# Fitting a helical minibinder to a DinB-like protein

How can a small protein grip a surface where greasy side chains lie among acids, histidines and polar loops? This site, on a DinB-like domain-containing protein from Chloroflexota, poses that problem: a binder must cover nonpolar patches while accommodating the charges and hydrogen-bonding groups around them.

The target sequence, which may be one domain of the protein, is: MNIDTQELLAQYERGPRELDALLSEHPNANLDVAHSPGGWTIRQIVHHISDGDDLWAMAIKAALAASGVHYTHDWYTTDNACFIPLDYSGRSIEPALALFRATRGHITQLLRHLPPDAWERYIMFKNQDMPKFEKATVALIVQIQATHALEHITEIRTMLETPGNKYNEEKRS

The starting design, a 63-residue minibinder with two helices, is: MSREERRERDEDMLRFLLSMLDYLTRKLEKAAERGDEGAASHLLDMARMVRSMMRKVLRRMER

Predicted structure:
């Protein structure tokens, strides 16, 4: 494994560690508040991270096993339509955190066992939010997923550490 | 990794991110048309994240 792929994997592995550390710093946090009206809650963000990571881990394996294969997922869209049918508001985050840790560990072990040219294997990816299929290499997927998780962790930190607008989706009493 | 391989990787990343940004903008327009401020707020946050990622790639390519 060359230096560039070592750096990508190091960034990729940071996500679960940093999320666990952040949540451990705030063990009594209300996960059901949002930073702004209509924004996502911490609970929703954690489920979003975990499900996105799971489906993109499958994309990595598809790229490795069958380079050039067409890969789509229209259920995981930018308009958050999956949040309701998957009940992101009503479920404990603990299984999502466990999956996130396991998925990152599983993919990291796999990629460390492969030669550098495996990272150029790819899928042709499209979802309903894109106009056409685009080439997504293993390297691109790893880089996007590492960045995506860390950006959401920064968002969660801001929500936990900034006194300000704290909105529940609905008041019950 | 060769210089050509690094540039191709960065160009693929920008192309992918541009496709996402284009569709986020279209979704935002539709959310605004129907008055869905929650969806619009979320779509703006996602667009900011995509733009941040694009800026990081562009800075890397300048080195």
């Amino acid at each position: 494994m060359n230096i560039d792929t070592q750096e990508l994997l190091a960034q990729y592995e940071r996500g679960p560690r940093e999320l666990d550390a952040l949540l451990s710093e705030h063990p009594n946090a209300n996960l059901d508040v949002a930073h702004s009206p209509g924004g996502w809650t911490i609970r929703q963000i954690v489920h979003h991270i975990s499900d996105g990571d799971d489906l993109w881990a499958m994309a990595i394996k598809a790229a490795l096993a069958a380079s050039g294969v067409h890969y789509t997922h229209d259920w995981y869209t930018t308009d958050n339509a999956c949040f309701i049918p998957l009940d992101y508001s009503g479920r404990s985050i603990e299984p999502a955190l466990a999956l996130f840790r396991a998925t990152r560990g599983h993919i990291t072990q796999l990629l460390r066992h492969l030669p550098p040219d495996a990272w150029e294997r790819y899928i042709m990816f499209k979802n309903q939010d894109m106009p056409k299929f685009e080439k997504a290499t293993v390297a691109l997927i790893v880089q996007i997923q590492a960045t995506h998780a860390l950006e959401h962790i920064t968002e969660i930190r801001t929500m936990l550490e900034t006194p300000g607008n704290k909105y529940n989706e609905e008041k019950r009493s | 990794m060769s210089r050509e391989e690094r540039r191709e990787r960065d160009e693929d990343m920008l192309r992918f991110l541009l496709s996402m940004l284009d569709y986020l903008t279209r979704k935002l327009e539709k959310a605004a048309e129907r008055g869905d401020e929650g969806a619009a707020s979320h779509l703006l946050d996602m667009a900011r994240m995509v733009r941040s990622m694009m800026r990081k790639v562009l800075r890397r390519m300048e080195r």

All structures and binding outcomes here are computed, and none has been tested by experiment. Each variant makes one mutation in the binder and is compared with the running best, initially the starting design.

## Y23W

Q: Binder Tyr23, in the first helix, rests against target Asp129. What does tryptophan do here?

A: The variant is predicted to bind better and becomes the running best. Trp23 keeps the Asp129 contact and extends to target Thr77, Asn127 and Met130. The broader indole probably covers more of these loops, compensating for losses elsewhere, including the salt bridge from binder Lys27 to target Asp79.

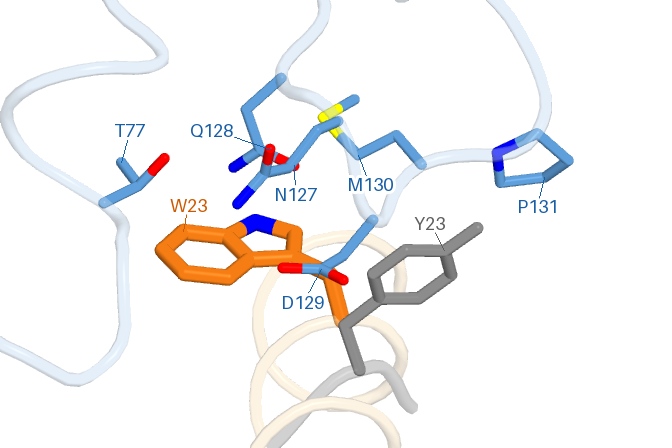
Y23W near target Thr77, Asn127, Asp129 and Met130, with the old side chain in gray, the new one in orange and target residues in blue. Dashes in these pictures mark polar contacts in a single prediction; only those that persist from model to model count as bonds in the text.

## R60K

Q: Binder Arg60, near the end of the second helix, only grazes target Gln143. Does lysine make a difference?

A: Predicted binding is essentially unchanged, and Arg60 stays. Lys60 finds no lasting partner on the target. Exchanging one positive side chain for another presumably matters little this far out on the rim.

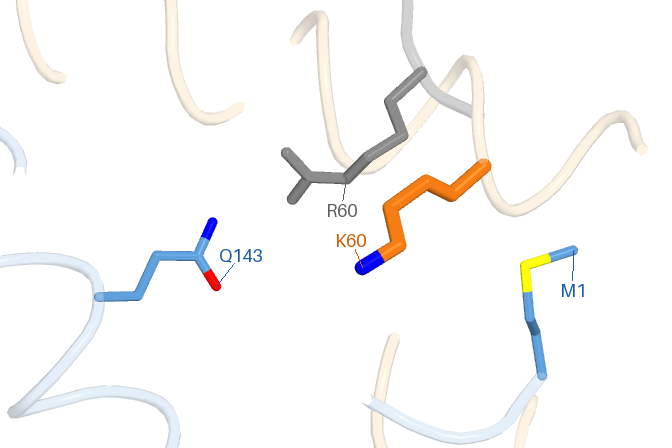
R60K with target Met1 and Gln143.

## R26F

Q: Binder Arg26, in the first helix, hydrogen-bonds to the backbone of target Asp129. What happens with phenylalanine?

A: The calculation has no clear preference, so Arg26 remains. Phe26 cannot make that bond but lies against Asp129. Nearby, binder Lys30 loses its salt bridge to target Asp129, while binder Lys27 regains one to target Asp79. The gains and losses seem to cancel.

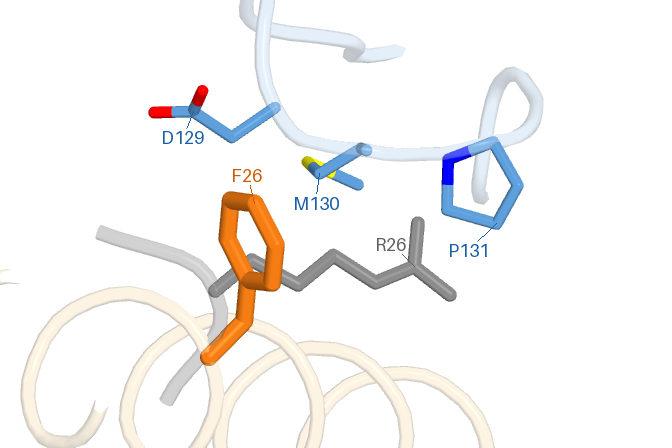
R26F beside target Asp129, Met130 and Pro131.

## A39S

Q: Binder Ala39, early in the second helix, brushes target Asp79. What comes of adding a hydroxyl?

A: The mutation is expected to enhance affinity and is carried forward. Ser39 hydrogen-bonds to target Asn80, which suggests that a small polar side chain suits this loop, gaining a partner with little added bulk.

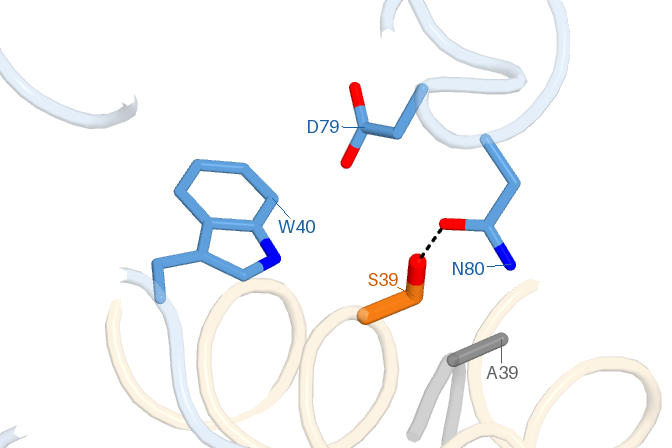
A39S near target Trp40, Asp79 and Asn80.

## A40L

Q: Neighboring binder Ala40 has no persistent contact with the target. How does leucine fare?

A: It underperforms in silico, and alanine stays. Leu40 does not engage the target either. Elsewhere, binder Met20 loses contact with target Ile144, and binder Met53 gains target Thr147. These shifts offer no clear explanation, though added bulk might disturb the binder's own packing.

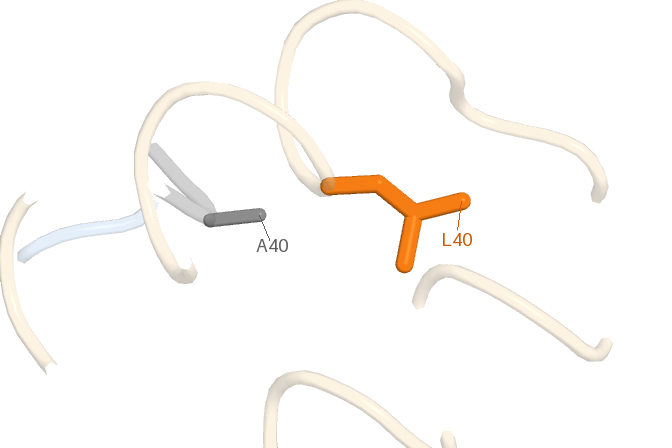
A40L, with no target residue close enough to be drawn.

## W23H

Q: In the running best, binder Trp23 lies against target Asn127, Asp129 and Met130. What does histidine's smaller, more polar ring do?

A: The variant is predicted to bind worse, so Trp23 is retained. His23 hydrogen-bonds to Asn127 and still touches Asp129, but no longer reaches Met130. Taken with the tyrosine comparison, this suggests that broad coverage is worth more here than a hydrogen bond.

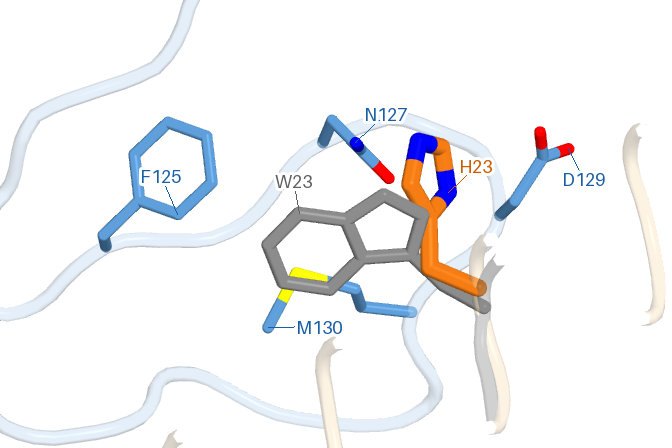
W23H among target Phe125, Asn127, Asp129 and Met130.

## M53Y

Q: Binder Met53, in the second helix, nestles against target Gln143 and Ile144. What is the effect of tyrosine?

A: Tyrosine is disfavored by the calculation, and methionine stays. Tyr53 meets target Thr147 but gives up both former partners. Its hydroxyl-tipped ring may be awkward to seat near the nonpolar Ile144.

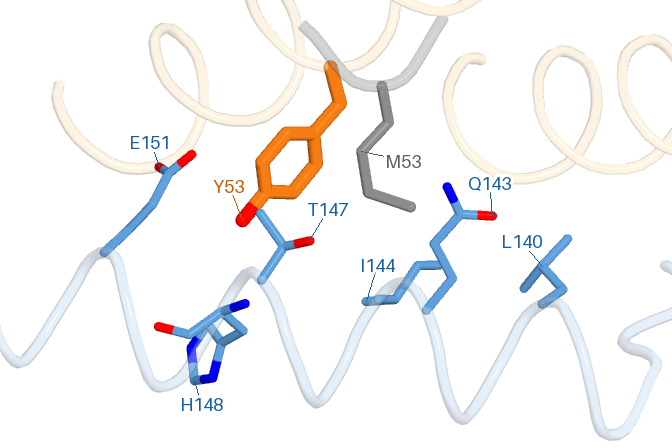
M53Y facing target Gln143, Ile144 and Thr147.

## M13A

Q: Binder Met13, in the first helix, leans on target Leu140. What follows from trimming it to alanine?

A: The variant outperforms the running best in silico by a wide margin and replaces it. Ala13 still touches Leu140, and no new contact accounts for the gain; binder Trp23 even loses target Asn127. One possibility is that methionine crowds this spot, whereas a methyl group lets the helix settle comfortably.

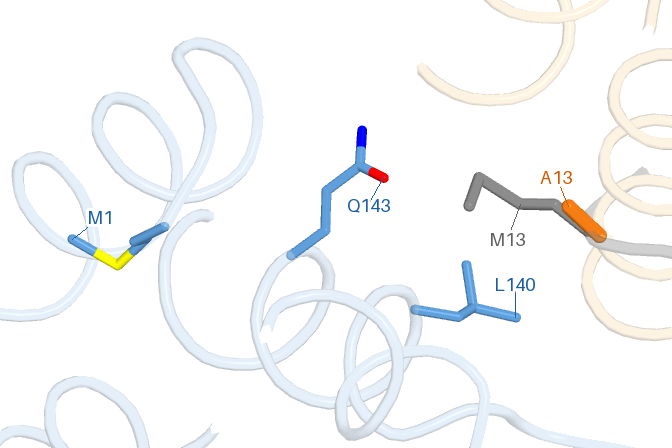
M13A with target Met1, Leu140 and Gln143.

## A13I

Q: Binder Ala13 now sits against target Leu140. How does the larger, more hydrophobic isoleucine compare?

A: It is expected to reduce affinity sharply, and Ala13 is kept. Despite its size, Ile13 makes only glancing contact with Leu140. Since alanine is preferred to both methionine and isoleucine, space is probably tight. Isoleucine's branch next to the backbone also makes it less suited to a helix.

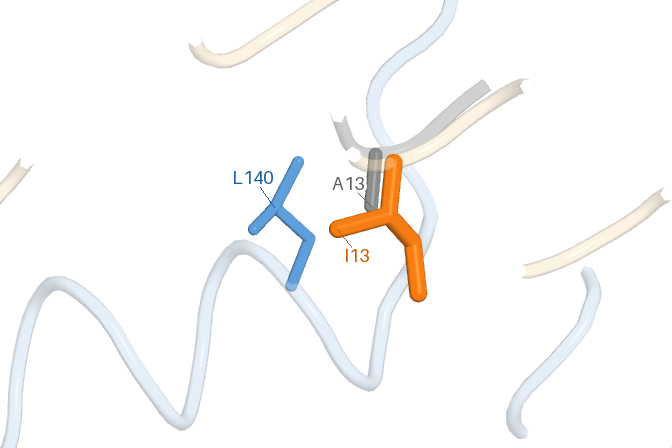
A13I beside target Leu140.

## L17I

Q: One helical turn along, binder Leu17 contacts target Ile144. Does it matter if its isomer isoleucine takes over?

A: The variant is predicted to bind far worse and is dropped. Ile17 has no stable target contact, and distant links disappear too, including binder Arg34 to target Asp79 and binder Ser39 to target Asn80. Moving the branch toward the backbone probably shortens the side chain's reach and changes how the binder sits.

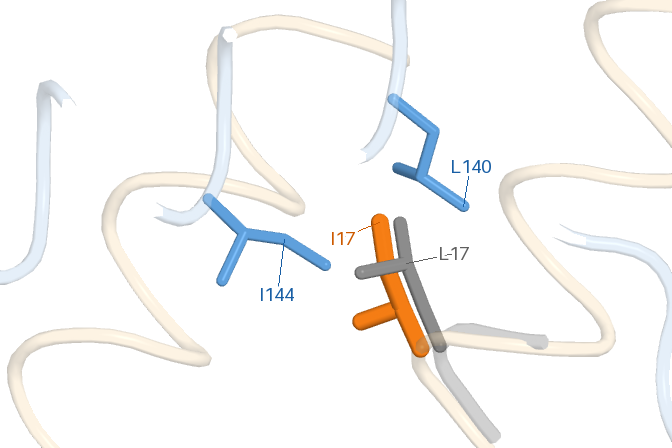
L17I near target Leu140 and Ile144.

## D45M

Q: Binder Asp45, in the second helix, lies close to target Glu155, which is also negative. What does methionine do?

A: The mutation is favored by the calculation and joins the running best. Met45 settles against target Glu151 and His152. Binder His42 also gains a hydrogen bond to target His152, although binder Ser39 loses its bond to target Asn80. Relief of charge repulsion and new packing may both contribute; this variant cannot separate them.

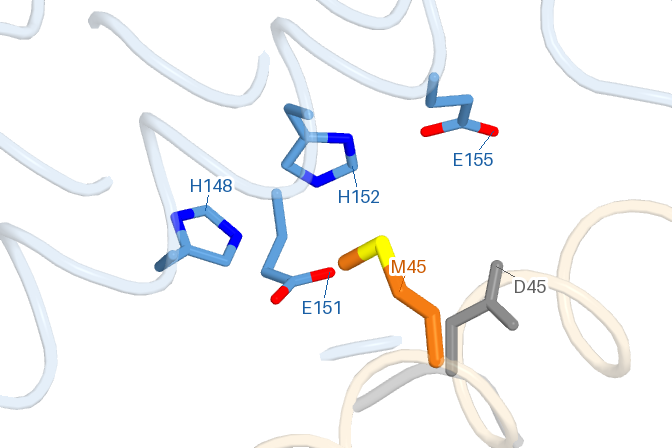
D45M facing target His148, Glu151, His152 and Glu155.

## W23H with Ala13 and Met45 present

Q: Binder Trp23 now spans target Phe125, Asn127, Asp129 and Met130. How does histidine fare in this background?

A: It again underperforms in silico, leaving Trp23 in place. His23 touches and hydrogen-bonds to Asp129 but loses the other partners. A different hydrogen bond with the same outcome strengthens the inference that this loop prefers a large aromatic surface.

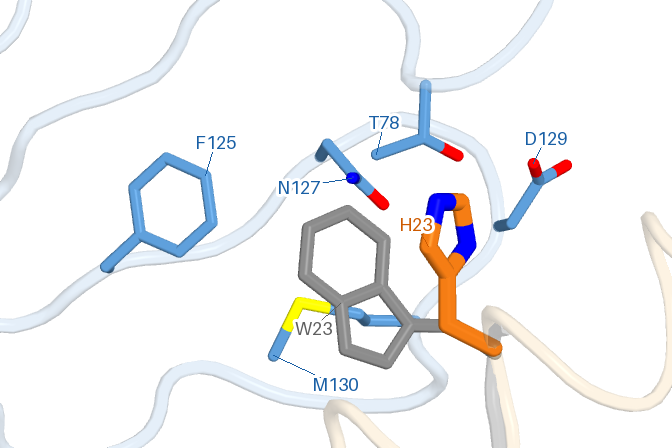
W23H with target Thr78, Phe125, Asn127, Asp129 and Met130.

## M53F

Q: Binder Met53 still touches target Gln143 and Ile144. What about phenylalanine, a ring without a hydroxyl?

A: The two are about level in silico, so Met53 stays. Phe53 keeps both partners and adds target Thr147, while binder Phe16 loses target Ile144 and binder Met49 loses target Glu151. A ring is apparently tolerated. That points to the hydroxyl as tyrosine's problem, although the two rings are tried in different backgrounds.

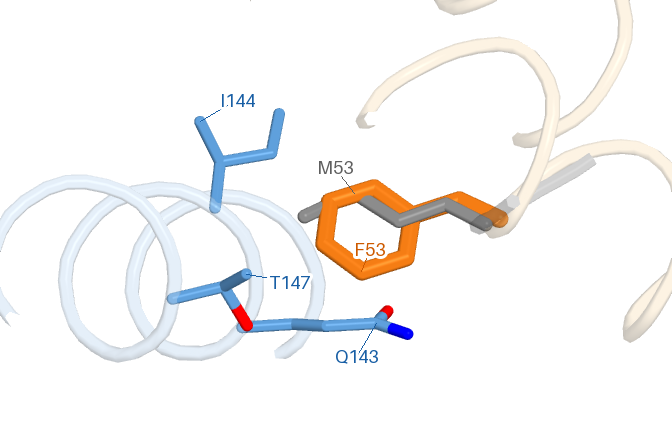
M53F against target Gln143, Ile144 and Thr147.

## F16Y

Q: Binder Phe16, in the first helix, is surrounded by target Phe125, Glu134, Ala136, Leu140 and Ile144. What does tyrosine change?

A: Expected affinity hardly moves, and Phe16 is retained. Tyr16 touches the same residues. The ring appears to do the work in this largely nonpolar patch, with the hydroxyl accommodated but gaining no hydrogen bond to the target.

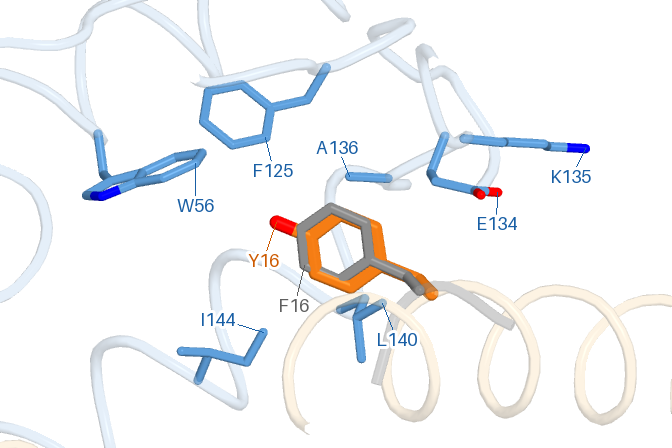
F16Y among target Phe125, Glu134, Ala136, Leu140 and Ile144.

## G38L

Q: At the start of the second helix, binder Gly38 forms a backbone-to-backbone hydrogen bond with the target's own Gly38. What happens with leucine?

A: The calculation strongly disfavors it, and glycine stays. Leu38 contacts target Gly39 and Trp40, with a backbone hydrogen bond to Trp40. However, the original bond goes, as do those from binder Asp36 to target Asn80 and binder His42 to target His152. Glycine probably permits a close backbone approach that leucine obstructs.

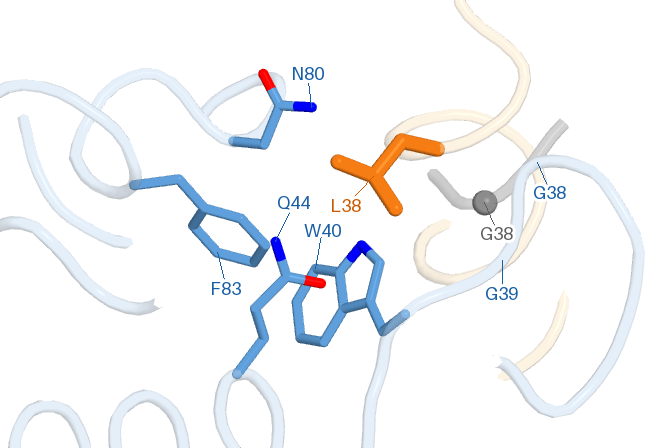
G38L near target Gly38, Gly39, Trp40 and Asn80.

## D36T

Q: Binder Asp36, in the loop between the helices, hydrogen-bonds to target Asn80. How does threonine compare?

A: The mutation is expected to reduce affinity and is not kept. Thr36 has no lasting target contact. The salt bridge from binder Arg34 to target Asp79 and the bond between the two chains' Gly38 backbones also vanish. Aspartate may help position this whole turn against the target's loops.

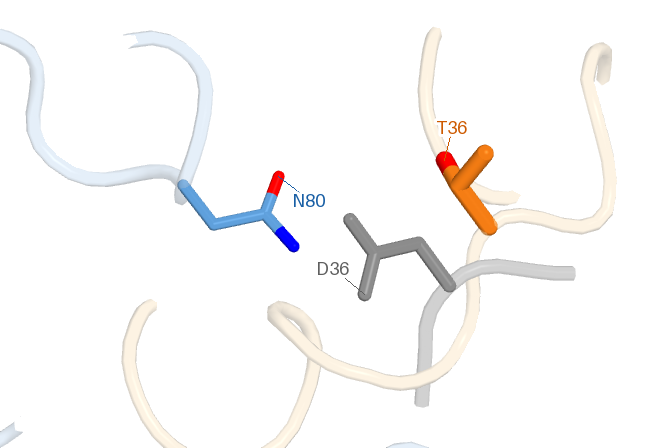
D36T beside target Asn80.

## H42N

Q: Binder His42, in the second helix, touches target Trp40, His48, Thr78 and His152, hydrogen-bonding to His152. What does asparagine do?

A: The variant is predicted to bind about as well, and His42 remains. Asn42 keeps the Trp40 contact and the His152 bond, and adds a hydrogen bond to the backbone of target Thr78. That bond plausibly offsets the packing lost with the ring.

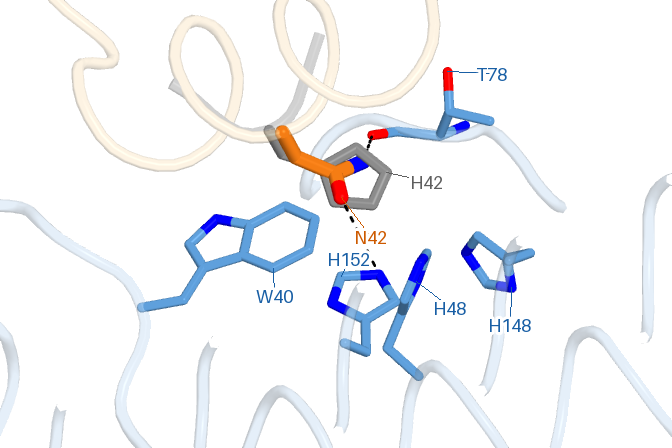
H42N among target Trp40, His48, Thr78 and His152.

## The resulting design

The overall best carries Y23W, A39S, M13A and D45M. It is predicted to bind far better than the starting design, with a confidently modeled interface.

Its sequence is: MSREERRERDEDALRFLLSMLDWLTRKLEKAAERGDEGSASHLLMMARMVRSMMRKVLRRMER

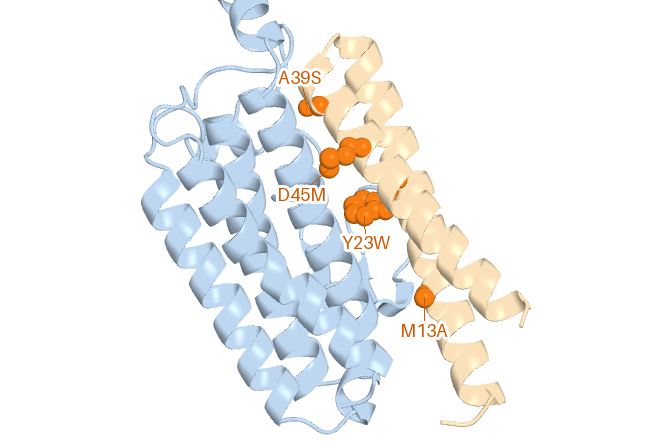
The final complex, with the target in pale blue, the binder in pale orange and side chains that differ from the start as orange spheres.

## What this target wants from a binder

The predictions favor a closely fitted nonpolar face around target Phe125, Leu140 and Ile144. On the binder, this means a small residue at 13, phenylalanine or tyrosine at 16, leucine at 17, and methionine or phenylalanine at 53, with Met20 also contacting the patch. Binder position 23 does best with tryptophan spread across the target loop from Asn127 to Met130.

Along the target helix bearing Glu151, His152 and Glu155, the calculation prefers methionine to aspartate at binder position 45, beside the contacts made by binder Met46 and Met49. Around the binder's turn it favors Asp36, Gly38 and Ser39 for hydrogen bonding to the target's loops, and accepts histidine or asparagine at 42. Modeled salt bridges line the edges: binder Arg9 with target Glu120, binder Asp12 with target Lys135, and binder Lys27 and Arg34 with target Asp79.

The predictions argue against bulk at binder positions 13, 38 and 40, isoleucine at 17, a smaller ring at 23, threonine at 36, a negative charge at 45 and tyrosine at 53. Here, a side chain's fit appears to matter more than its size or hydrophobicity alone.